The target was a DUF4878 domain-containing protein from the bacterial family Nocardiaceae. Its binding site combined a hydrophobic patch, formed largely by helices, with neighboring strands and a glycine-rich loop.

Target sequence: MFIRKSLVAAGVLVAALGMTACSSDDSSDTTSSSTTAAASATTTTASGSTVAAPSTEVLQEELTTFFDPAAPVEQKTAVIENGDQRADVIAQLNGVLAGYPLTATVGEVAVESDTVVATTQIAGPHGGAPVPVTFVQKDGKWLISDASTCEILGMGRLSCS

Starting minibinder, 92 residues: DKILENQFYFFASFYAYKVRELLRKYPREFNRRALRRWFRRIRRGYMRDLREAASKRLSPEEVERKLRKYSRLLDELYEEMKEIVREFHRAQ

Co-folded model of the target and the binder:
Amino acid sequence: MFIRKSLVAAGVLVAALGMTACSSDDSSDTTSSSTTAAASATTTTASGSTVAAPSTEVLQEELTTFFDPAAPVEQKTAVIENGDQRADVIAQLNGVLAGYPLTATVGEVAVESDTVVATTQIAGPHGGAPVPVTFVQKDGKWLISDASTCEILGMGRLSCS
Amino acid sequence: DKILENQFYFFASFYAYKVRELLRKYPREFNRRALRRWFRRIRRGYMRDLREAASKRLSPEEVERKLRKYSRLLDELYEEMKEIVREFHRAQ
Repeated sequence: MFIRKSLVAAGVLVAALGMTACSSDDSSDTTSSSTTAAASATTTTASGSTVAAPSTEVLQEELTTFFDPAAPVEQKTAVIENGDQRADVIAQLNGVLAGYPLTATVGEVAVESDTVVATTQIAGPHGGAPVPVTFVQKDGKWLISDASTCEILGMGRLSCS
Repeated sequence: DKILENQFYFFASFYAYKVRELLRKYPREFNRRALRRWFRRIRRGYMRDLREAASKRLSPEEVERKLRKYSRLLDELYEEMKEIVREFHRAQ
């Protein structure tokens, strides 16, 4: 659980360096024009007639599960494409996340005929990044694509083989 | 153990993203001197926390091996971060 301690110490140091300049920014007053964001959730569905566009809440819940170190492996593999082939690496991910927590927040969602790309802010103890996460539909369910799963795992050098 | 390595590489990946964000937001203020000061603090804290955690479970010899490994990994990360800063300013 080394990283948890490092996270706290590193976060404070980073905040002192970057946040001093950013703290005038934390009032960011980005006025919750987010109200408009709520409106954008009403997607004009793609014309793929068999496809119900996923709600942002569904995508968010799946990513929350994927990154939750307390979620059982079976719950995580249920939200990813090819999950039955990924149980071992997802178990390794749980061990890693226990000491290096990551959070994910779905932002902009782009719907294409049979895929959805959610620009997802993934944040760790030392910063975050917007990561495009692709979802595919299988048997009426939206799943995190195998490609996106393996890209995220690769950031920590976890192998999808 | 491989878990510590995987945690380090997640840390390194997001640290690299953070460096790029700081360069974009503060292109004049976040220079190599600022990076050096910031990384020195991060390195000191990382190594202190690693020693403390490892000492609870490992022999002194194993602790020293872990510290040497991650000291080298942190040195490599610093060289990569310096290159990121250098490339950013070269492109200005």

The binder lay against this site mainly through its first helix. Each variant was made from the best design so far, the baseline, and compared with it. All structures and binding outcomes were computed, and none was measured.

## Variant 1: Position 15

Tyrosine 15 to methionine replaced a first-helix ring that rested on the target's His126. Predicted affinity improved greatly, and this became the baseline. Met15 lay against target Gly127 in a shifted pose, suggesting that a flexible side chain suited this loop better.

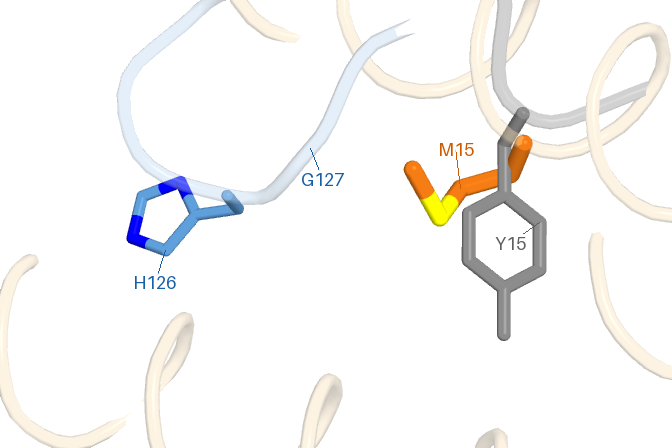
Tyrosine 15 (gray) to methionine (orange), with target His126 and Gly127 in blue. The close-ups each come from a single predicted structure, whose polar contacts are dashed; the text follows the consensus of the predictions, so the two can differ.

## Variant 2: Position 14

Phenylalanine 14 to isoleucine removed a first-helix ring touching target Leu102, Ile122, Gly128 and Met155. All told, the variant was predicted to bind far more weakly and was dropped. The binder adopted a different pose, with Ile14 touching only Gly128. In this particular sequence, the ring may have helped hold the helix in place.

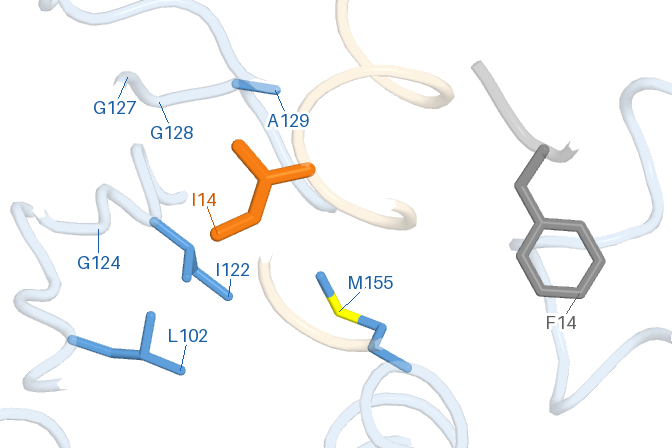
Phenylalanine 14 to isoleucine, near target Leu102, Ile122, Gly128 and Met155.

## Variant 3: Position 18

Lysine 18 to glutamine neutralized a first-helix residue that grazed target Asp25, Gly128 and Ala129. With it, the modelled complex seemed much more loosely bound, so lysine stayed. Gln18 hydrogen-bonded to the Gly128 backbone, but the binder's Met15 and Tyr46 lost their hold on the adjacent loop, which may have outweighed the gain.

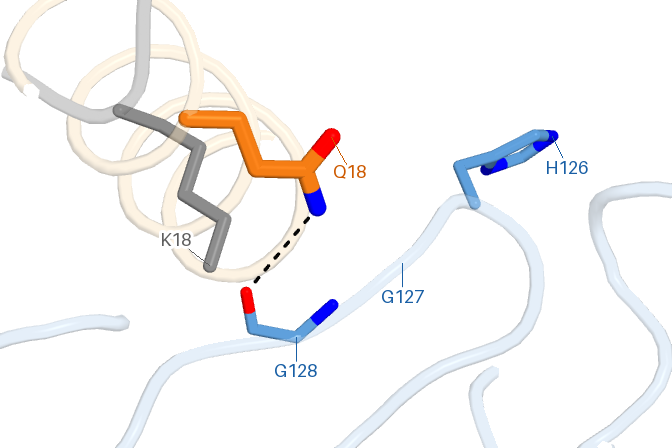
Lysine 18 to glutamine, beside target His126, Gly127 and Gly128.

## Variant 4: Positions 21 and 54

Glutamate 21 to glutamine came with alanine 54 to leucine. Glu21, in the first helix, brushed target Pro130, while Ala54, in the second, had no lasting contact. By the model's reckoning this was a stronger binder, and both substitutions were carried forward. Neither new residue steadily touched the target, so the contacts offered no clear explanation, and neither could be credited alone.

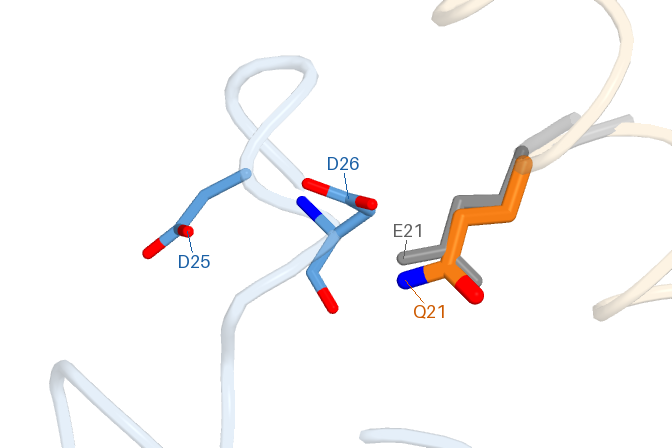
Glutamate 21 to glutamine, with target Asp25 and Asp26.

## Variant 5: Position 24

Arginine 24 to glutamate reversed a first-helix charge with no steady target partner. Predicted affinity was about unchanged, and the baseline stood. Glu24 found no partner either, probably explaining the indifference.

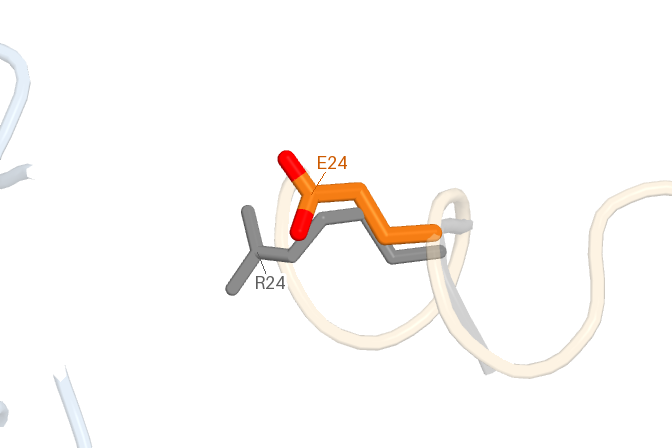
Arginine 24 to glutamate, with no target residue close enough to show.

## Variant 6: Position 87

Glutamate 87 to aspartate shortened a third-helix side chain outside the interface. Overall, the variant was expected to bind much as before and was not kept. Asp87 preserved the charge and likewise made no stable contact.

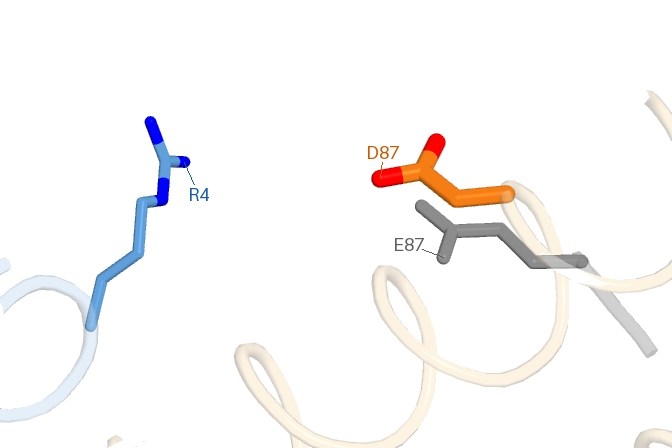
Glutamate 87 to aspartate, with target Arg4.

## Variant 7: Position 14

Phenylalanine 14 to methionine replaced a ring that by now touched target Leu102, Ile122, Gly127, Gly128, Ala129 and Met155. The predicted complex seemed far looser, and the substitution was discarded. Met14 retained only Ile122 and Gly128, while the binder's Tyr46 and Asp49 let go of target His126. That wider loss may have mattered more than the missing ring.

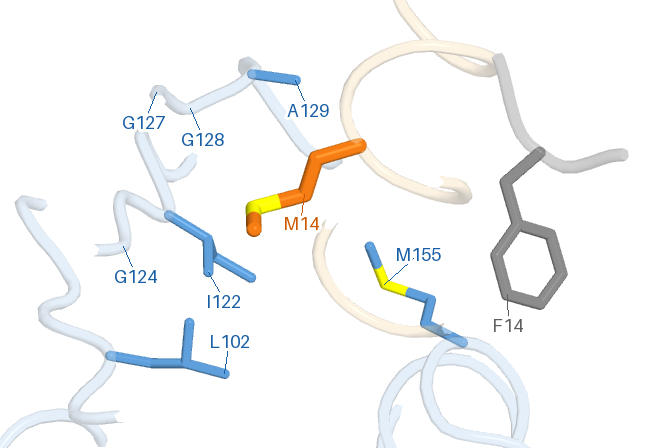
Phenylalanine 14 to methionine, near target Leu102, Ile122, Gly128 and Met155.

## Variant 8: Position 46

Tyrosine 46 to threonine shrank a second-helix residue that leaned on target His126. The model judged this a weaker binder, so tyrosine remained. Thr46 made no steady contact, and the binder's Asp49 lost its hydrogen bond to His126. Threonine was probably too short to support the histidine.

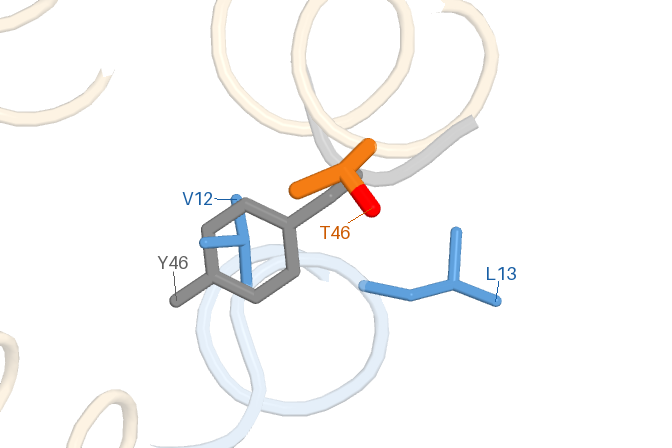
Tyrosine 46 to threonine, with target Val12 and Leu13.

## Variant 9: Position 76

Glutamate 76 to leucine altered a third-helix position with no regular target contact. Computed affinity held about level, leaving the baseline in place. Leu76 also engaged nothing consistently, so its hydrophobic surface apparently went unused by the target.

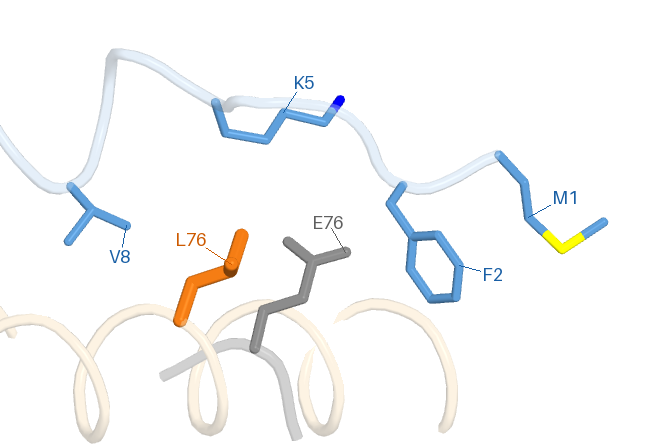
Glutamate 76 to leucine, with target Met1, Phe2, Lys5 and Val8.

## Variant 10: Position 14

Phenylalanine 14 to isoleucine was tried again, now alongside the binder's Gln21 and Leu54. The ring had reached from target Leu102 and Met155 to Ile122 and the stretch around Gly128. All told, this variant was predicted to bind more strongly, and it became the baseline.

Ile14 touched just Ile122 and Gly128. However, the binder's Phe10 traded target Tyr100 for Leu93 and Ile152, and its Phe11 picked up Tyr100. The smaller residue may have let its neighbors settle better. Since the same substitution fared far worse in variant 2, its effect evidently depended on the surrounding sequence.

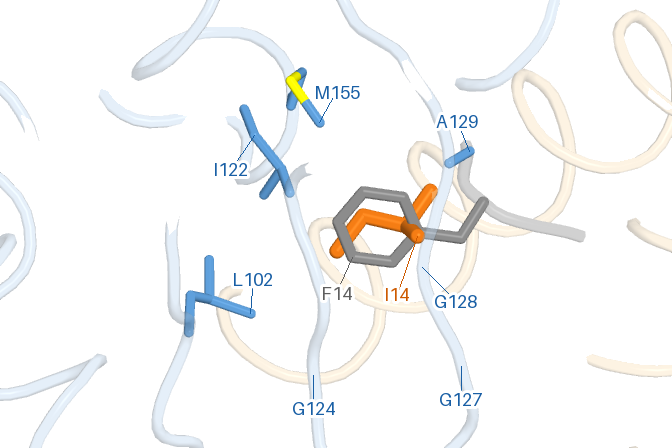
Phenylalanine 14 to isoleucine, among target Leu102, Ile122, Gly128 and Met155.

## Variant 11: Positions 3 and 11

Isoleucine 3 to valine was paired with phenylalanine 11 to aspartate, both in the first helix. Ile3 had skimmed target Gly95 and Val96, and Phe11 had lain against Tyr100 and His126. With both substitutions, the modelled complex seemed much more loosely bound, and neither was kept.

Val3 made the same light contacts, while Asp11 hydrogen-bonded to both of Phe11's partners. Those bonds may not have repaid the cost of losing a ring and drawing a charge out of water, though aspartate was never tested alone.

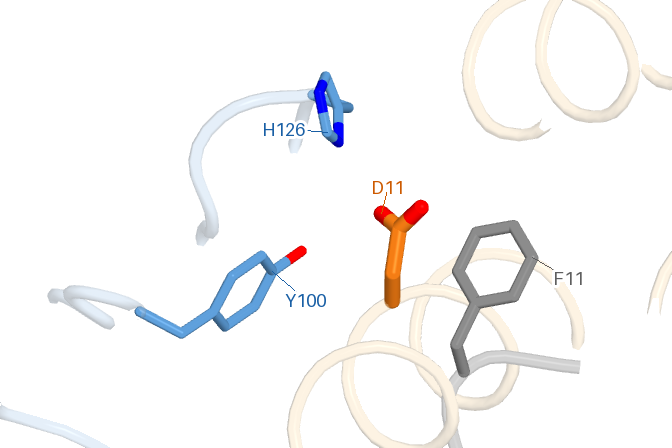
Phenylalanine 11 to aspartate, beside target Tyr100 and His126.

## Variant 12: Positions 3 and 17

Isoleucine 3 to valine next accompanied tyrosine 17 to leucine. Ile3 had grazed target Gly95 and Val96, while Tyr17, farther along the helix, touched Val131 and Met155. By the model's reckoning this bound about as well as the baseline, which stayed. Val3 settled onto Val96 and Leu17 made only glancing contacts, so a gain may have offset a loss. The result also pointed toward aspartate as the problem in variant 11.

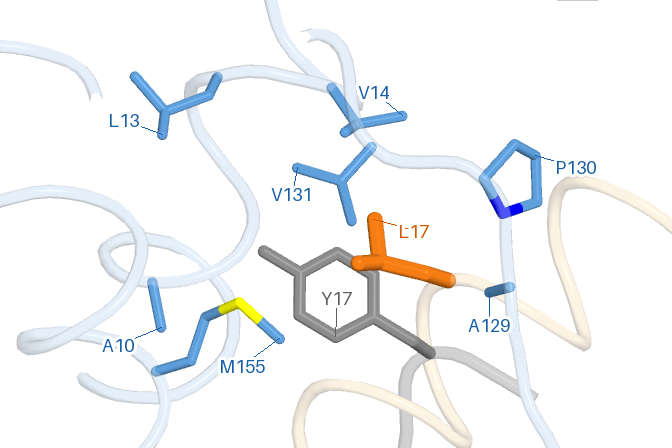
Tyrosine 17 to leucine, near target Val14, Ala129, Val131 and Met155.

## Variant 13: Position 9

Tyrosine 9 to aspartate changed a first-helix residue that touched target Gly156 and hydrogen-bonded to Arg157. Predicted affinity was roughly retained, and the baseline did not change. Asp9 kept both partners and formed a salt bridge with Arg157, which plausibly compensated for the lost ring.

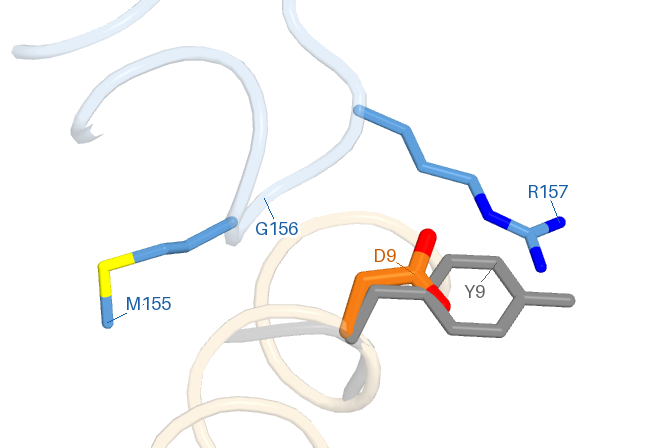
Tyrosine 9 to aspartate, beside target Met155, Gly156 and Arg157.

## Variant 14: Position 10

Phenylalanine 10 to tyrosine added a hydroxyl to a first-helix ring nestled among target Leu93, Val96, Leu102, Ile152, Met155, Gly156 and Leu158. On balance, the variant was predicted to bind about the same and was not adopted. Tyr10 preserved most of that packing and hydrogen-bonded to the Ile152 backbone, which likely made its polar tip tolerable.

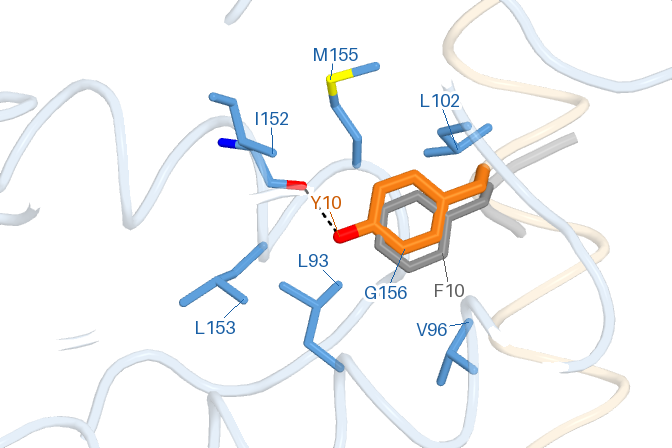
Phenylalanine 10 to tyrosine, among target Leu93, Val96, Leu102, Ile152 and Met155.

## Variant 15: Position 20

Arginine 20 to lysine changed a first-helix residue with no persistent target contact. With lysine, the computed complex seemed about as tightly bound, and the baseline held. Lys20 also stayed free of the target, as might be expected of a swap that preserved the charge.

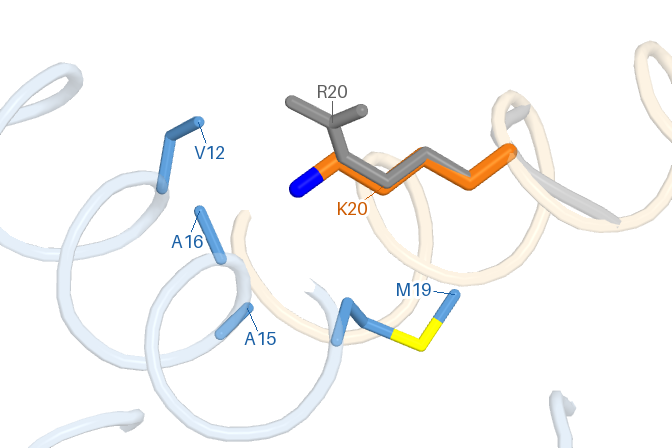
Arginine 20 to lysine, with target Val12, Ala15, Ala16 and Met19.

## Variant 16: Position 20

Arginine 20 to glutamate reversed the charge at that same unengaged position. The model rated this a far weaker binder, and it was set aside. Glu20 touched target Ser23, while the binder's Phe10, Ile14 and Met15 lost target Ile152, Ile122 and Gly127, respectively. Given that lysine was tolerated, charge here may have influenced the pose indirectly.

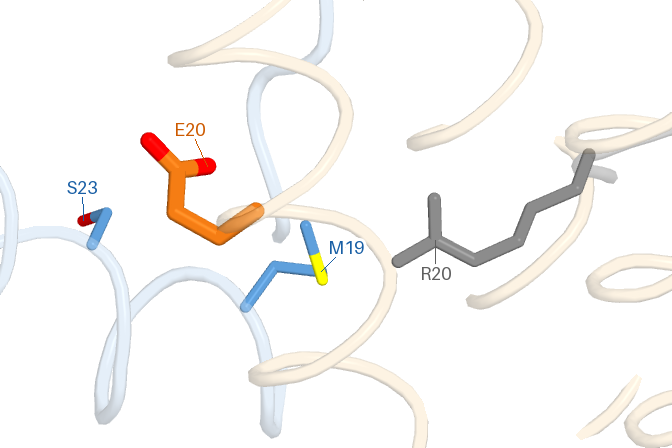
Arginine 20 to glutamate, with target Met19 and Ser23.

## Variant 17: Position 10

Phenylalanine 10 to leucine took the ring out of the target's hydrophobic pocket around Leu93, Val96 and Ile152. Predicted affinity fell sharply, so phenylalanine stayed. Leu10 still touched Val96, Leu102, Met155 and Gly156 and added Tyr100, but missed Leu93, Ile152 and Leu158. Since tyrosine was tolerated, the pocket probably needed an aromatic ring's reach.

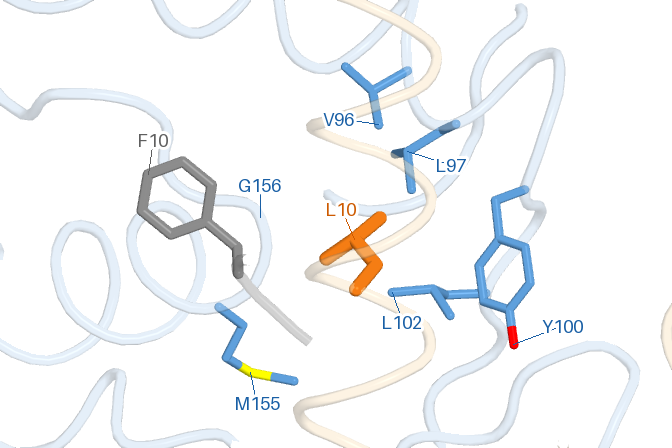
Phenylalanine 10 to leucine, near target Val96, Tyr100, Leu102 and Met155.

## The best design and its lessons

Variant 10 was the best overall, with a confidently modelled interface and far better predicted binding than the start. It carried tyrosine 15 to methionine, glutamate 21 to glutamine, alanine 54 to leucine and phenylalanine 14 to isoleucine.

Final sequence: DKILENQFYFFASIMAYKVRQLLRKYPREFNRRALRRWFRRIRRGYMRDLREALSKRLSPEEVERKLRKYSRLLDELYEEMKEIVREFHRAQ

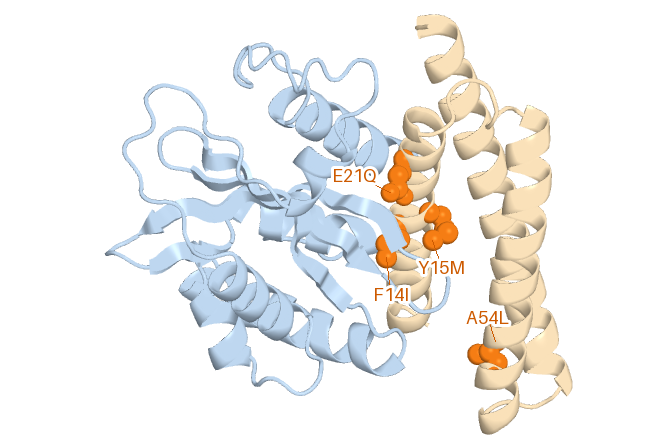
The final complex, with the target pale blue, the binder pale orange and side chains that differ from the start as orange spheres.

The predictions favored a first helix anchored by phenylalanine or tyrosine at position 10, with Phe11 against target Tyr100 and His126. Around that anchor, the binder's polar Asn6, Gln7 and Ser13 hydrogen-bonded to the target backbone, though none was varied. Position 9 accepted tyrosine or aspartate opposite target Arg157.

Along the glycine-rich loop, the predictions preferred a binder with flexible methionine at 15, lysine at 18 and a large ring at 46, which met target His126 alongside the binder's Asp49. Isoleucine was favored at 14 only once Gln21 and Leu54 were present. The substitutions to avoid were leucine at 10, methionine at 14, glutamine at 18, threonine at 46, and a negative charge at 20 or, probably, at 11.